User: The target is a protein N-acetyltransferase of the RimJ/RimL family from Amycolatopsis, possibly just one domain, and the binder is a 69-residue minibinder.

Target: MEEPAPELSDGEVLLRRWREDDLIPLHHVVHDSLDHLEPFMPWAVGGYTEADAAEFLRTTVREWRDGEAYGYANVSAEGEILGAASLMTRIGDGGLEIGYWLGKQHTGCGLVTRAAALLTAEAFRVGANRVEIRHDAANERSGLVPERLGFTRVGSGPADLPGGVASTGVHVYWRITAEEWLSTRSG

Starting binder: SLLREIRDGADASLSSEAALDRLRSFWPRFMERIASSSSSSSSAESQRAVLLAFKEYMKRHGILVWYAL

This is the structural model for those sequences.
Amino acid sequence: MEEPAPELSDGEVLLRRWREDDLIPLHHVVHDSLDHLEPFMPWAVGGYTEADAAEFLRTTVREWRDGEAYGYANVSAEGEILGAASLMTRIGDGGLEIGYWLGKQHTGCGLVTRAAALLTAEAFRVGANRVEIRHDAANERSGLVPERLGFTRVGSGPADLPGGVASTGVHVYWRITAEEWLSTRSG
Amino acid sequence: SLLREIRDGADASLSSEAALDRLRSFWPRFMERIASSSSSSSSAESQRAVLLAFKEYMKRHGILVWYAL
Repeated sequence: MEEPAPELSDGEVLLRRWREDDLIPLHHVVHDSLDHLEPFMPWAVGGYTEADAAEFLRTTVREWRDGEAYGYANVSAEGEILGAASLMTRIGDGGLEIGYWLGKQHTGCGLVTRAAALLTAEAFRVGANRVEIRHDAANERSGLVPERLGFTRVGSGPADLPGGVASTGVHVYWRITAEEWLSTRSG
Repeated sequence: SLLREIRDGADASLSSEAALDRLRSFWPRFMERIASSSSSSSSAESQRAVLLAFKEYMKRHGILVWYAL
């Protein structure tokens, strides 16, 4: 697969690669959103320090360089960090998985659906045969995003990776193929 | 114990792929413990300690685990 673009936008959402000078704003948005993030994100359990933010930035840079995952900051027009989104290779077999979160103050405005759409389109542009989304079964609202985008709920099963403090250990899986995506976007 | 295995099993020489595979072997065992003791306050402290150990394991090995939130 081709490397994805370093910046993606639909005119309202801007996704760009993380930078070293994102450290303080990243720490700030996660710290202010812990009660929103800790339930389902393993990296948010027990708090979030500047050292945690620095480790995230080091890891996402390395992952991009090595073609393992492609992390983006979700950024406002004013340069504020609103959240994050990622294309991940961990499902293998020519597919890409997407993950995302927004800071607590930025939820409920359709930003995550737009970010997921940008990443889905980019995944197919770089040659993925399918895109997948997963979430914990207890996080029912998260399923609204892939549903709105035309993904199929393909099943559920035991989680194979850590969750957060509210995780049930059952993941719900959503999928869309390149052909399916093209047919839903042929307008 | 599971907690000790997570903490002691962190080998700095493991590749990210190997470290992730080991993480996948720990997580089902944690979920089994939750299912057997979910209502106790001492159980809640033990569960939090294991979740924190997973977080530290992932940081040590440069692993990011994301989901759709």

What is the site like?

Reply: The binder's second and third helices meet the target's 159–169 loop, the stretch around P42 and W43, and acidic E38, D52 and E55. Its tail runs past target F56 to strand residues Y100 and R134. All structures and outcomes here are computed, not measured.

User: The first candidate has K55R and L64V. Binder K55 bonds to the target backbone at W43, V45 and G47 and pairs with D52; binder L64 rests on target F56, T59, T60 and E63. Would you expect these mutations to destabilise the complex?

Reply: Yes, it is likely destabilised, so the start remains the running best. Arginine keeps lysine's contacts, while the shorter valine loses target T60 and E63. Reduced packing may matter, but neither mutation is tested alone.

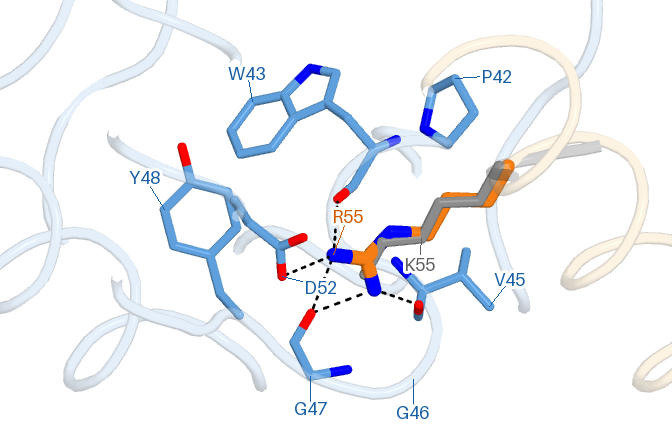
K55R near target W43, V45, G47 and D52, with the old side chain gray, the new one orange and target residues blue. These views use one predicted model apiece and draw its polar contacts as dashes; the text follows the consensus of the predictions, so the two can differ.

User: Binder K59 forms a salt bridge with target D52 and lies against E55. Does K59R undermine what the running best does well?

Reply: No, it is predicted to build on it, and K59R is carried forward. Arginine stays against target E55 but loses the D52 bridge. A positive charge suits this acidic patch, though the contacts don't explain the gain.

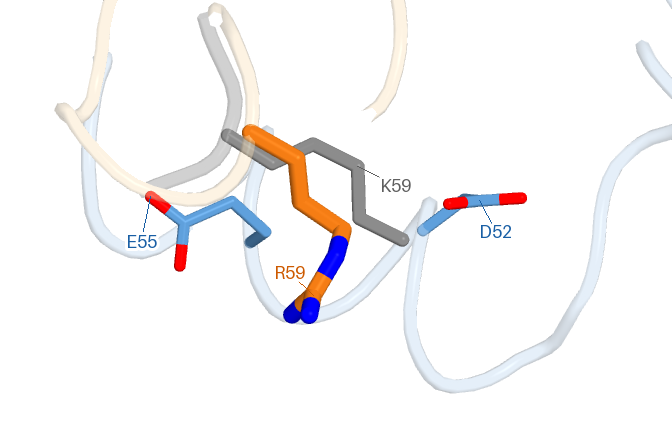
K59R near target D52 and E55.

User: Binder M31 grazes target T168 and G169, and L64 lies on target F56, T59 and T60. If we make M31I and L64N, do we lose affinity?

Reply: Yes, predicted affinity falls. Isoleucine sits against target G169, and asparagine loses T60. Either the branched helix residue or the more polar tail could be responsible.

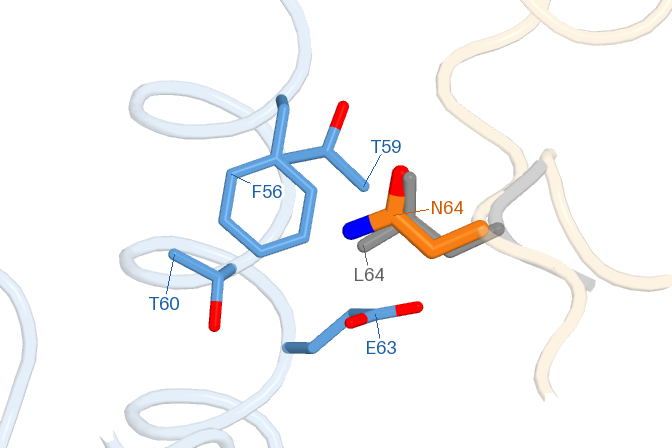
L64N near target F56, T59, T60 and E63.

User: Binder R48 pairs with target E38, and K55 bonds to the target backbone and D52. Are R48Y and K55R tolerated together?

Reply: Yes, with predicted affinity about unchanged; neither is adopted. Tyrosine hydrogen-bonds to target E38 and the G46 backbone and touches V45 and V165. That may offset the lost salt bridges to E38 and D52.

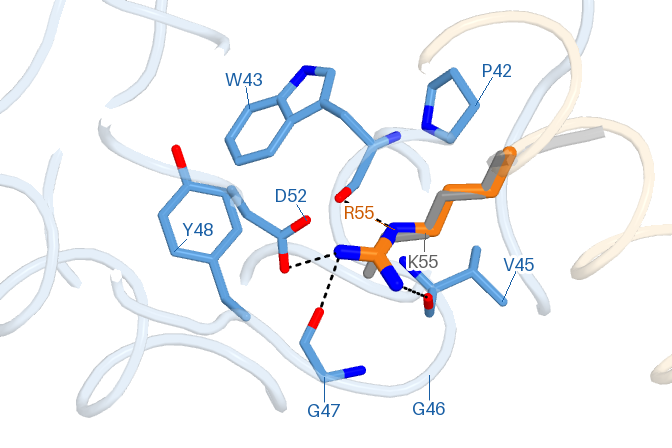
K55R near target W43, V45, G47 and D52.

User: Binder G62 bonds through its backbone to target R62. Binder W66 lies against target A84–S86 and G99–W101, its backbone bonded to R90. Is G62D with W66S an improvement or a regression?

Reply: A predicted improvement, and the new running best. Aspartate adds a salt bridge with target R62 and a hydrogen bond to T59. Serine gives up tryptophan's packing but keeps the R90 bond, and binder Y67 now touches target M41 and P42. Added charge pairing or relief of crowding could each help.

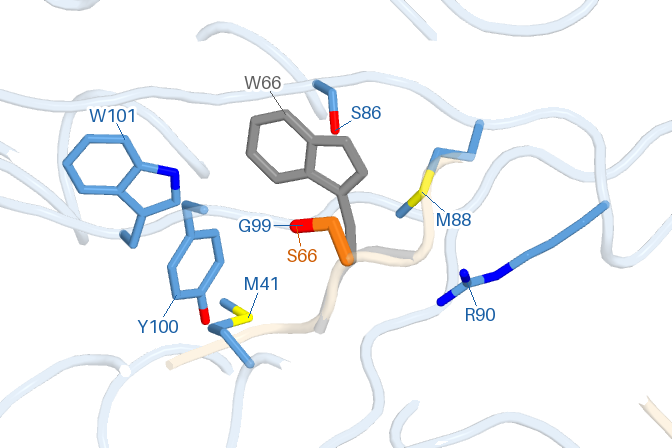
W66S near target S86, R90, Y100 and W101.

User: Is binding lost with R48Q, which replaces the arginine paired with target E38?

Reply: Yes, predicted binding declines sharply, and no reliable bound arrangement emerges. Neutral glutamine cannot form the salt bridge and presumably lacks the compensating contacts tyrosine makes.

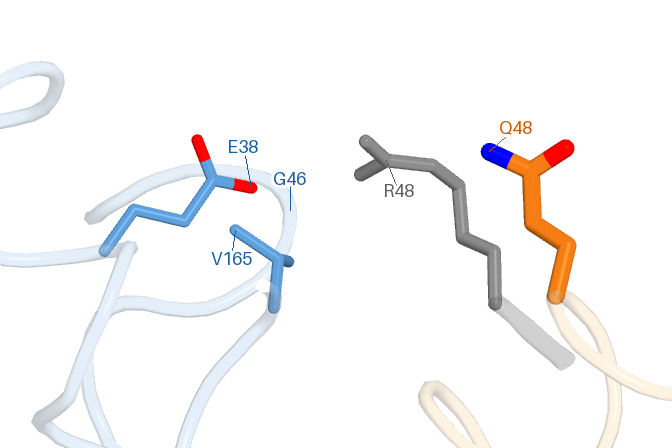
R48Q, laid onto the earlier design's pose, near target E38, G46 and V165.

User: Binder L64 now contacts target F56, T59 and E63. Would you expect L64N alone to destabilise the complex?

Reply: No, stability likely stays about the same, and the running best stands. Asparagine touches only target F56, so leucine's wider packing seems dispensable in this design.

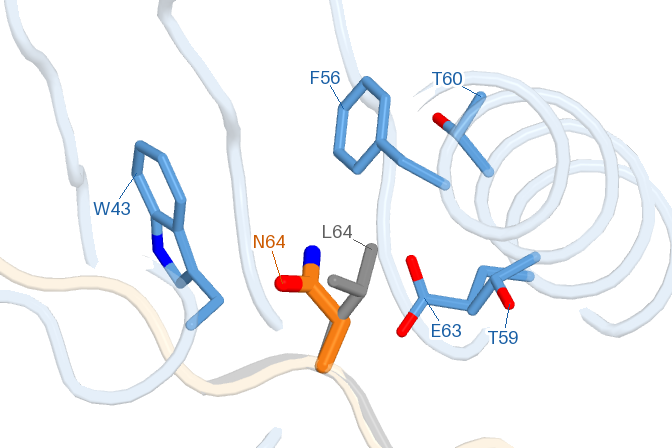
L64N near target F56, T59 and E63.

User: Binder Y67 touches target M41, P42, R134, P162 and H171, and bonds to the backbone of Y100, L161 and P162. Does Y67L undermine the running best?

Reply: Yes, it is predicted to. Leucine keeps target M41, R134 and the Y100 backbone bond but loses the rest. It probably lacks the reach and the hydroxyl needed to engage the target loop.

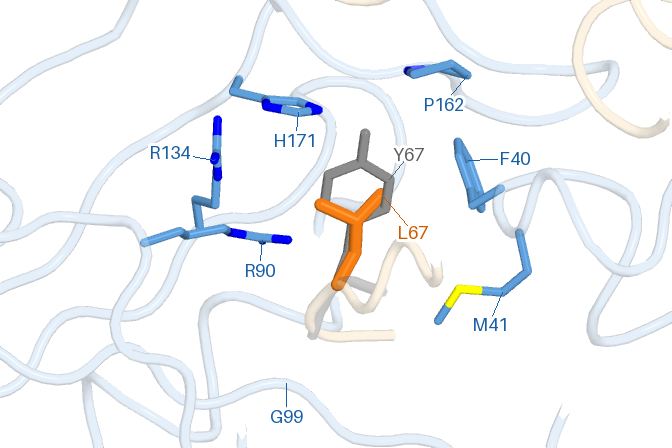
Y67L near target M41, R134, P162 and H171.

User: Binder A68 nestles against target Y100, its backbone bonded to R134 and S142. If we make A68Y, do we lose affinity?

Reply: Yes, predicted affinity falls steeply. Tyrosine reaches target R134, H135 and H171, but the backbone bonds disappear. The large ring probably pushes the tail out of position.

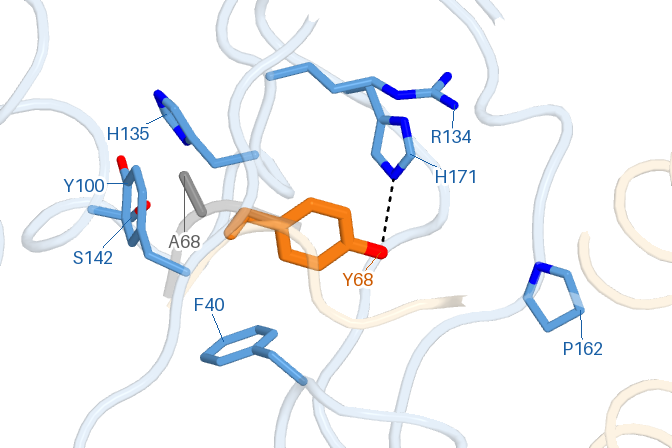
A68Y near target Y100, R134, H135, S142 and H171.

User: Binder W27 covers target A159 through G163 and hydrogen-bonds to the L161 backbone. Is W27F tolerated?

Reply: No, much of the predicted affinity is lost. Phenylalanine touches only target P162, the binder shifts, and its R48 parts from target E38. Tryptophan's broader ring and NH donor probably anchor the helix.

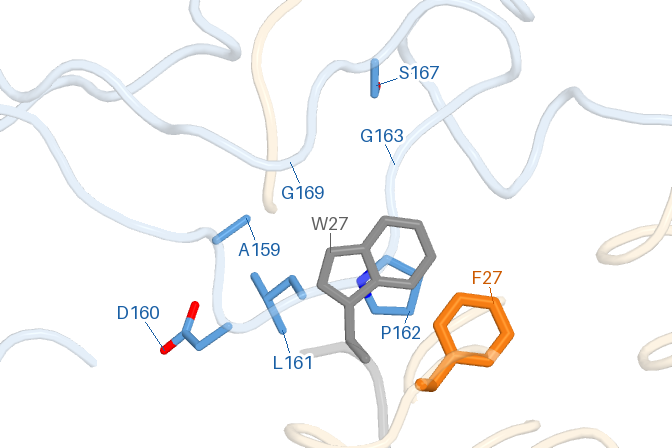
W27F near target A159 through G163.

User: Binder D62 bonds to target T59 and pairs with target R62. Is the reversion D62G an improvement or a regression?

Reply: Neither; it is predicted to perform on par, and aspartate stays. Glycine keeps only the backbone bond to target R62. This suggests that W66S supplies most of the earlier joint gain, perhaps by easing crowding in the tail.

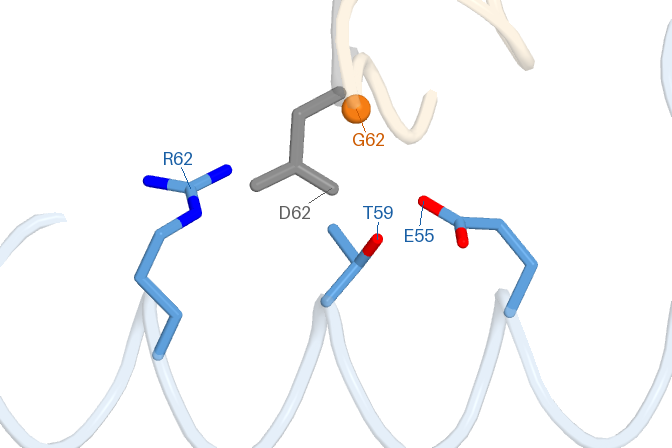
D62G near target E55, T59 and R62.

User: Binder S25 has no lasting target contact, while L64 meets target F56, T59 and E63. Is binding lost with S25A and L64N?

Reply: Yes, predicted binding declines. Alanine makes no steady contact either, and asparagine again touches just target F56. Since L64N alone keeps pace, S25A or the combination is suspect, but the contacts offer no reason.

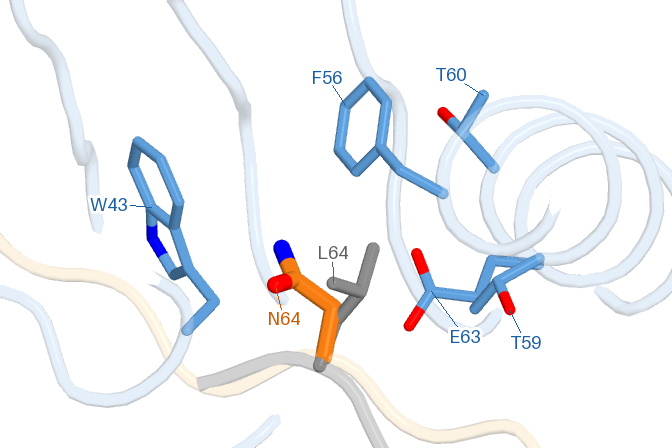
L64N near target F56, T59 and E63.

User: Binder R24 pairs with target D160 and touches L161; binder Y67 spans target M41, R134 and P162. Would you expect R24D with Y67Q to destabilise the complex?

Reply: Yes, it is likely severely destabilised, with no trustworthy placement of the binder. Aspartate could repel target D160, and glutamine lacks the aromatic ring. Their shares cannot be separated.

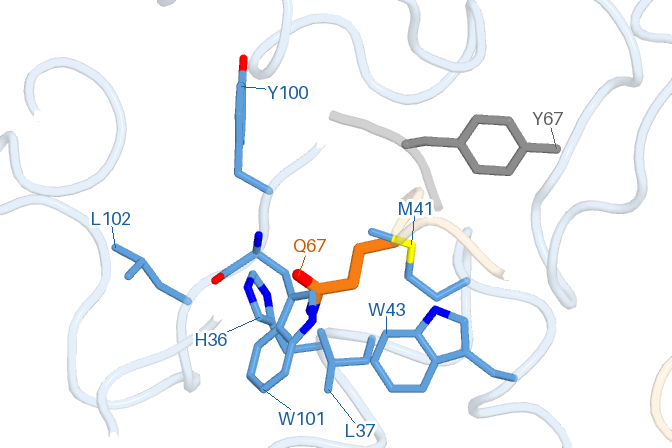
Y67Q, laid onto the earlier design's pose, near target M41, W43, Y100 and W101.

User: Binder S39 sits in a loop without steady target contact, and L64 rests on target F56, T59 and E63. Does S39G with L64N undermine the running best?

Reply: Yes, according to the prediction. Glycine stays off the interface, asparagine retains only target F56, and binder V65 loses its backbone bond to target W43. A floppier loop might contribute, though that is speculative.

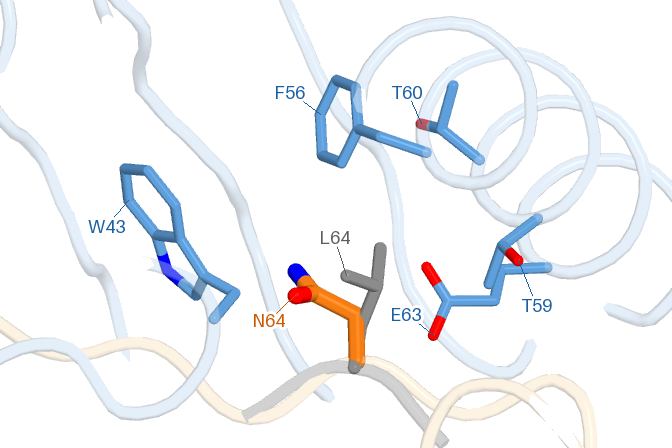
L64N near target W43, F56, T59 and E63.

User: Binder L69 sits among target H36, L37, F40, M41 and W101, backbone-bonded to Y100. If we make L69M plus L64Q, at the leucine beside target F56, do we lose affinity?

Reply: Yes, predicted affinity falls. Methionine keeps the same partners, while glutamine touches target F56 and T59 and hydrogen-bonds to E63. Little in these contacts accounts for the drop; flexible methionine may fit less snugly.

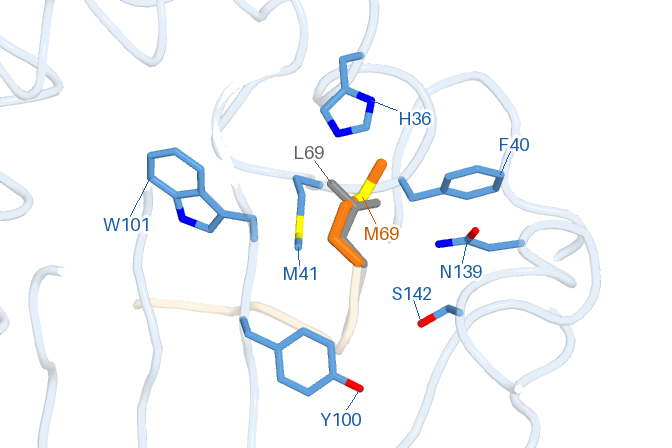
L69M near target H36, F40, M41, Y100 and W101.

User: Binder A68 bonds to target R134 and S142, and L69 fills the pocket by target F40 and W101. Are A68V and L69F tolerated together?

Reply: No, the predicted loss is large. Valine moves against target M41 and G99–W101, phenylalanine makes only glancing contacts, and both positions lose their backbone bonds. The combined bulk apparently unseats the tail.

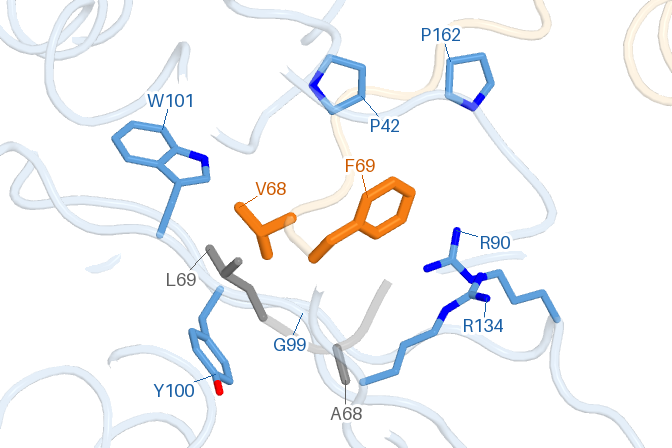
A68V and L69F, with the old binder laid onto the new pose, near target G99, Y100, W101 and R134.

User: Binder L20 brushes target L161, and Y67 links target M41 and R134 to the P162 loop. Is L20Y with Y67P an improvement or a regression?

Reply: A large predicted regression. The new tyrosine settles on target L161, but proline retains only M41 and the Y100 backbone bond, and binder S66 loses its bond to target R90. Losing the ring at 67 is the likelier cause, given Y67L, though proline is not tested alone.

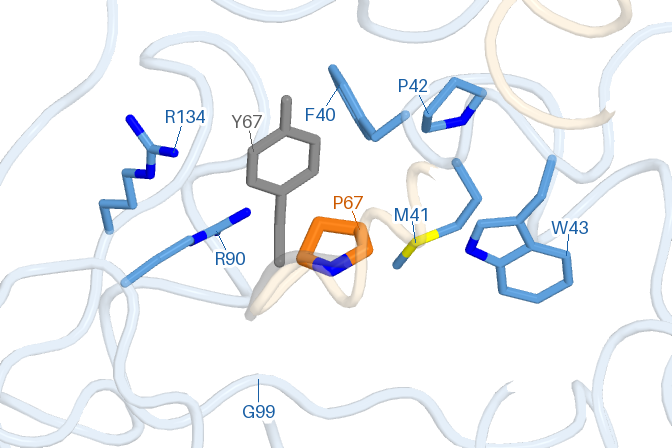
Y67P near target M41, P42, R90 and R134.

User: Which design comes out best overall?

Reply: The one carrying K59R, G62D and W66S, predicted to bind far better than the start, with a confidently modelled interface.

Final binder: SLLREIRDGADASLSSEAALDRLRSFWPRFMERIASSSSSSSSAESQRAVLLAFKEYMRRHDILVSYAL

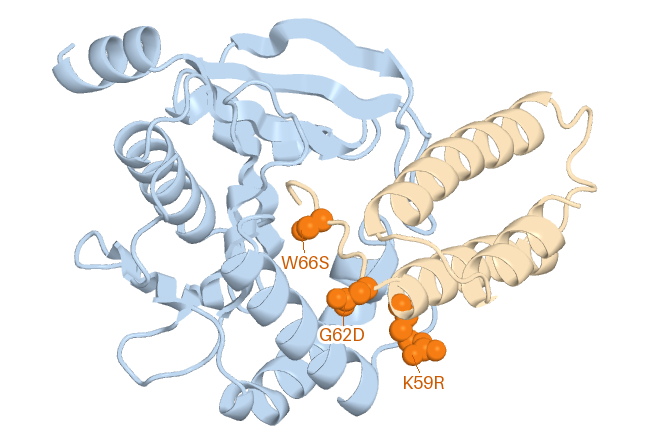
The final complex, with the target pale blue, the binder pale orange and side chains that differ from the start as orange spheres.

User: What does this target want from a binder?

Reply: The predictions favor a closely fitted tail bonded to the target backbone at Y100 and R134. In the binder, that means small serine at 66, tyrosine at 67 reaching the target's P162 loop, alanine at 68, and leucine at 69 in the largely hydrophobic pocket.

On the binder's helices, they favor tryptophan at 27 against that same loop, arginine at 48 facing target E38, and arginine at 59 beside target E55. Binder R24 and K55 pair with target D160 and D52, though neither is changed alone. Binder positions 62 and 64 look more forgiving, but L64N fares worse whenever it is combined with another mutation.

The predictions argue against bulk at the tail's tip, removing the ring at 67, shrinking W27, and glutamine at 48.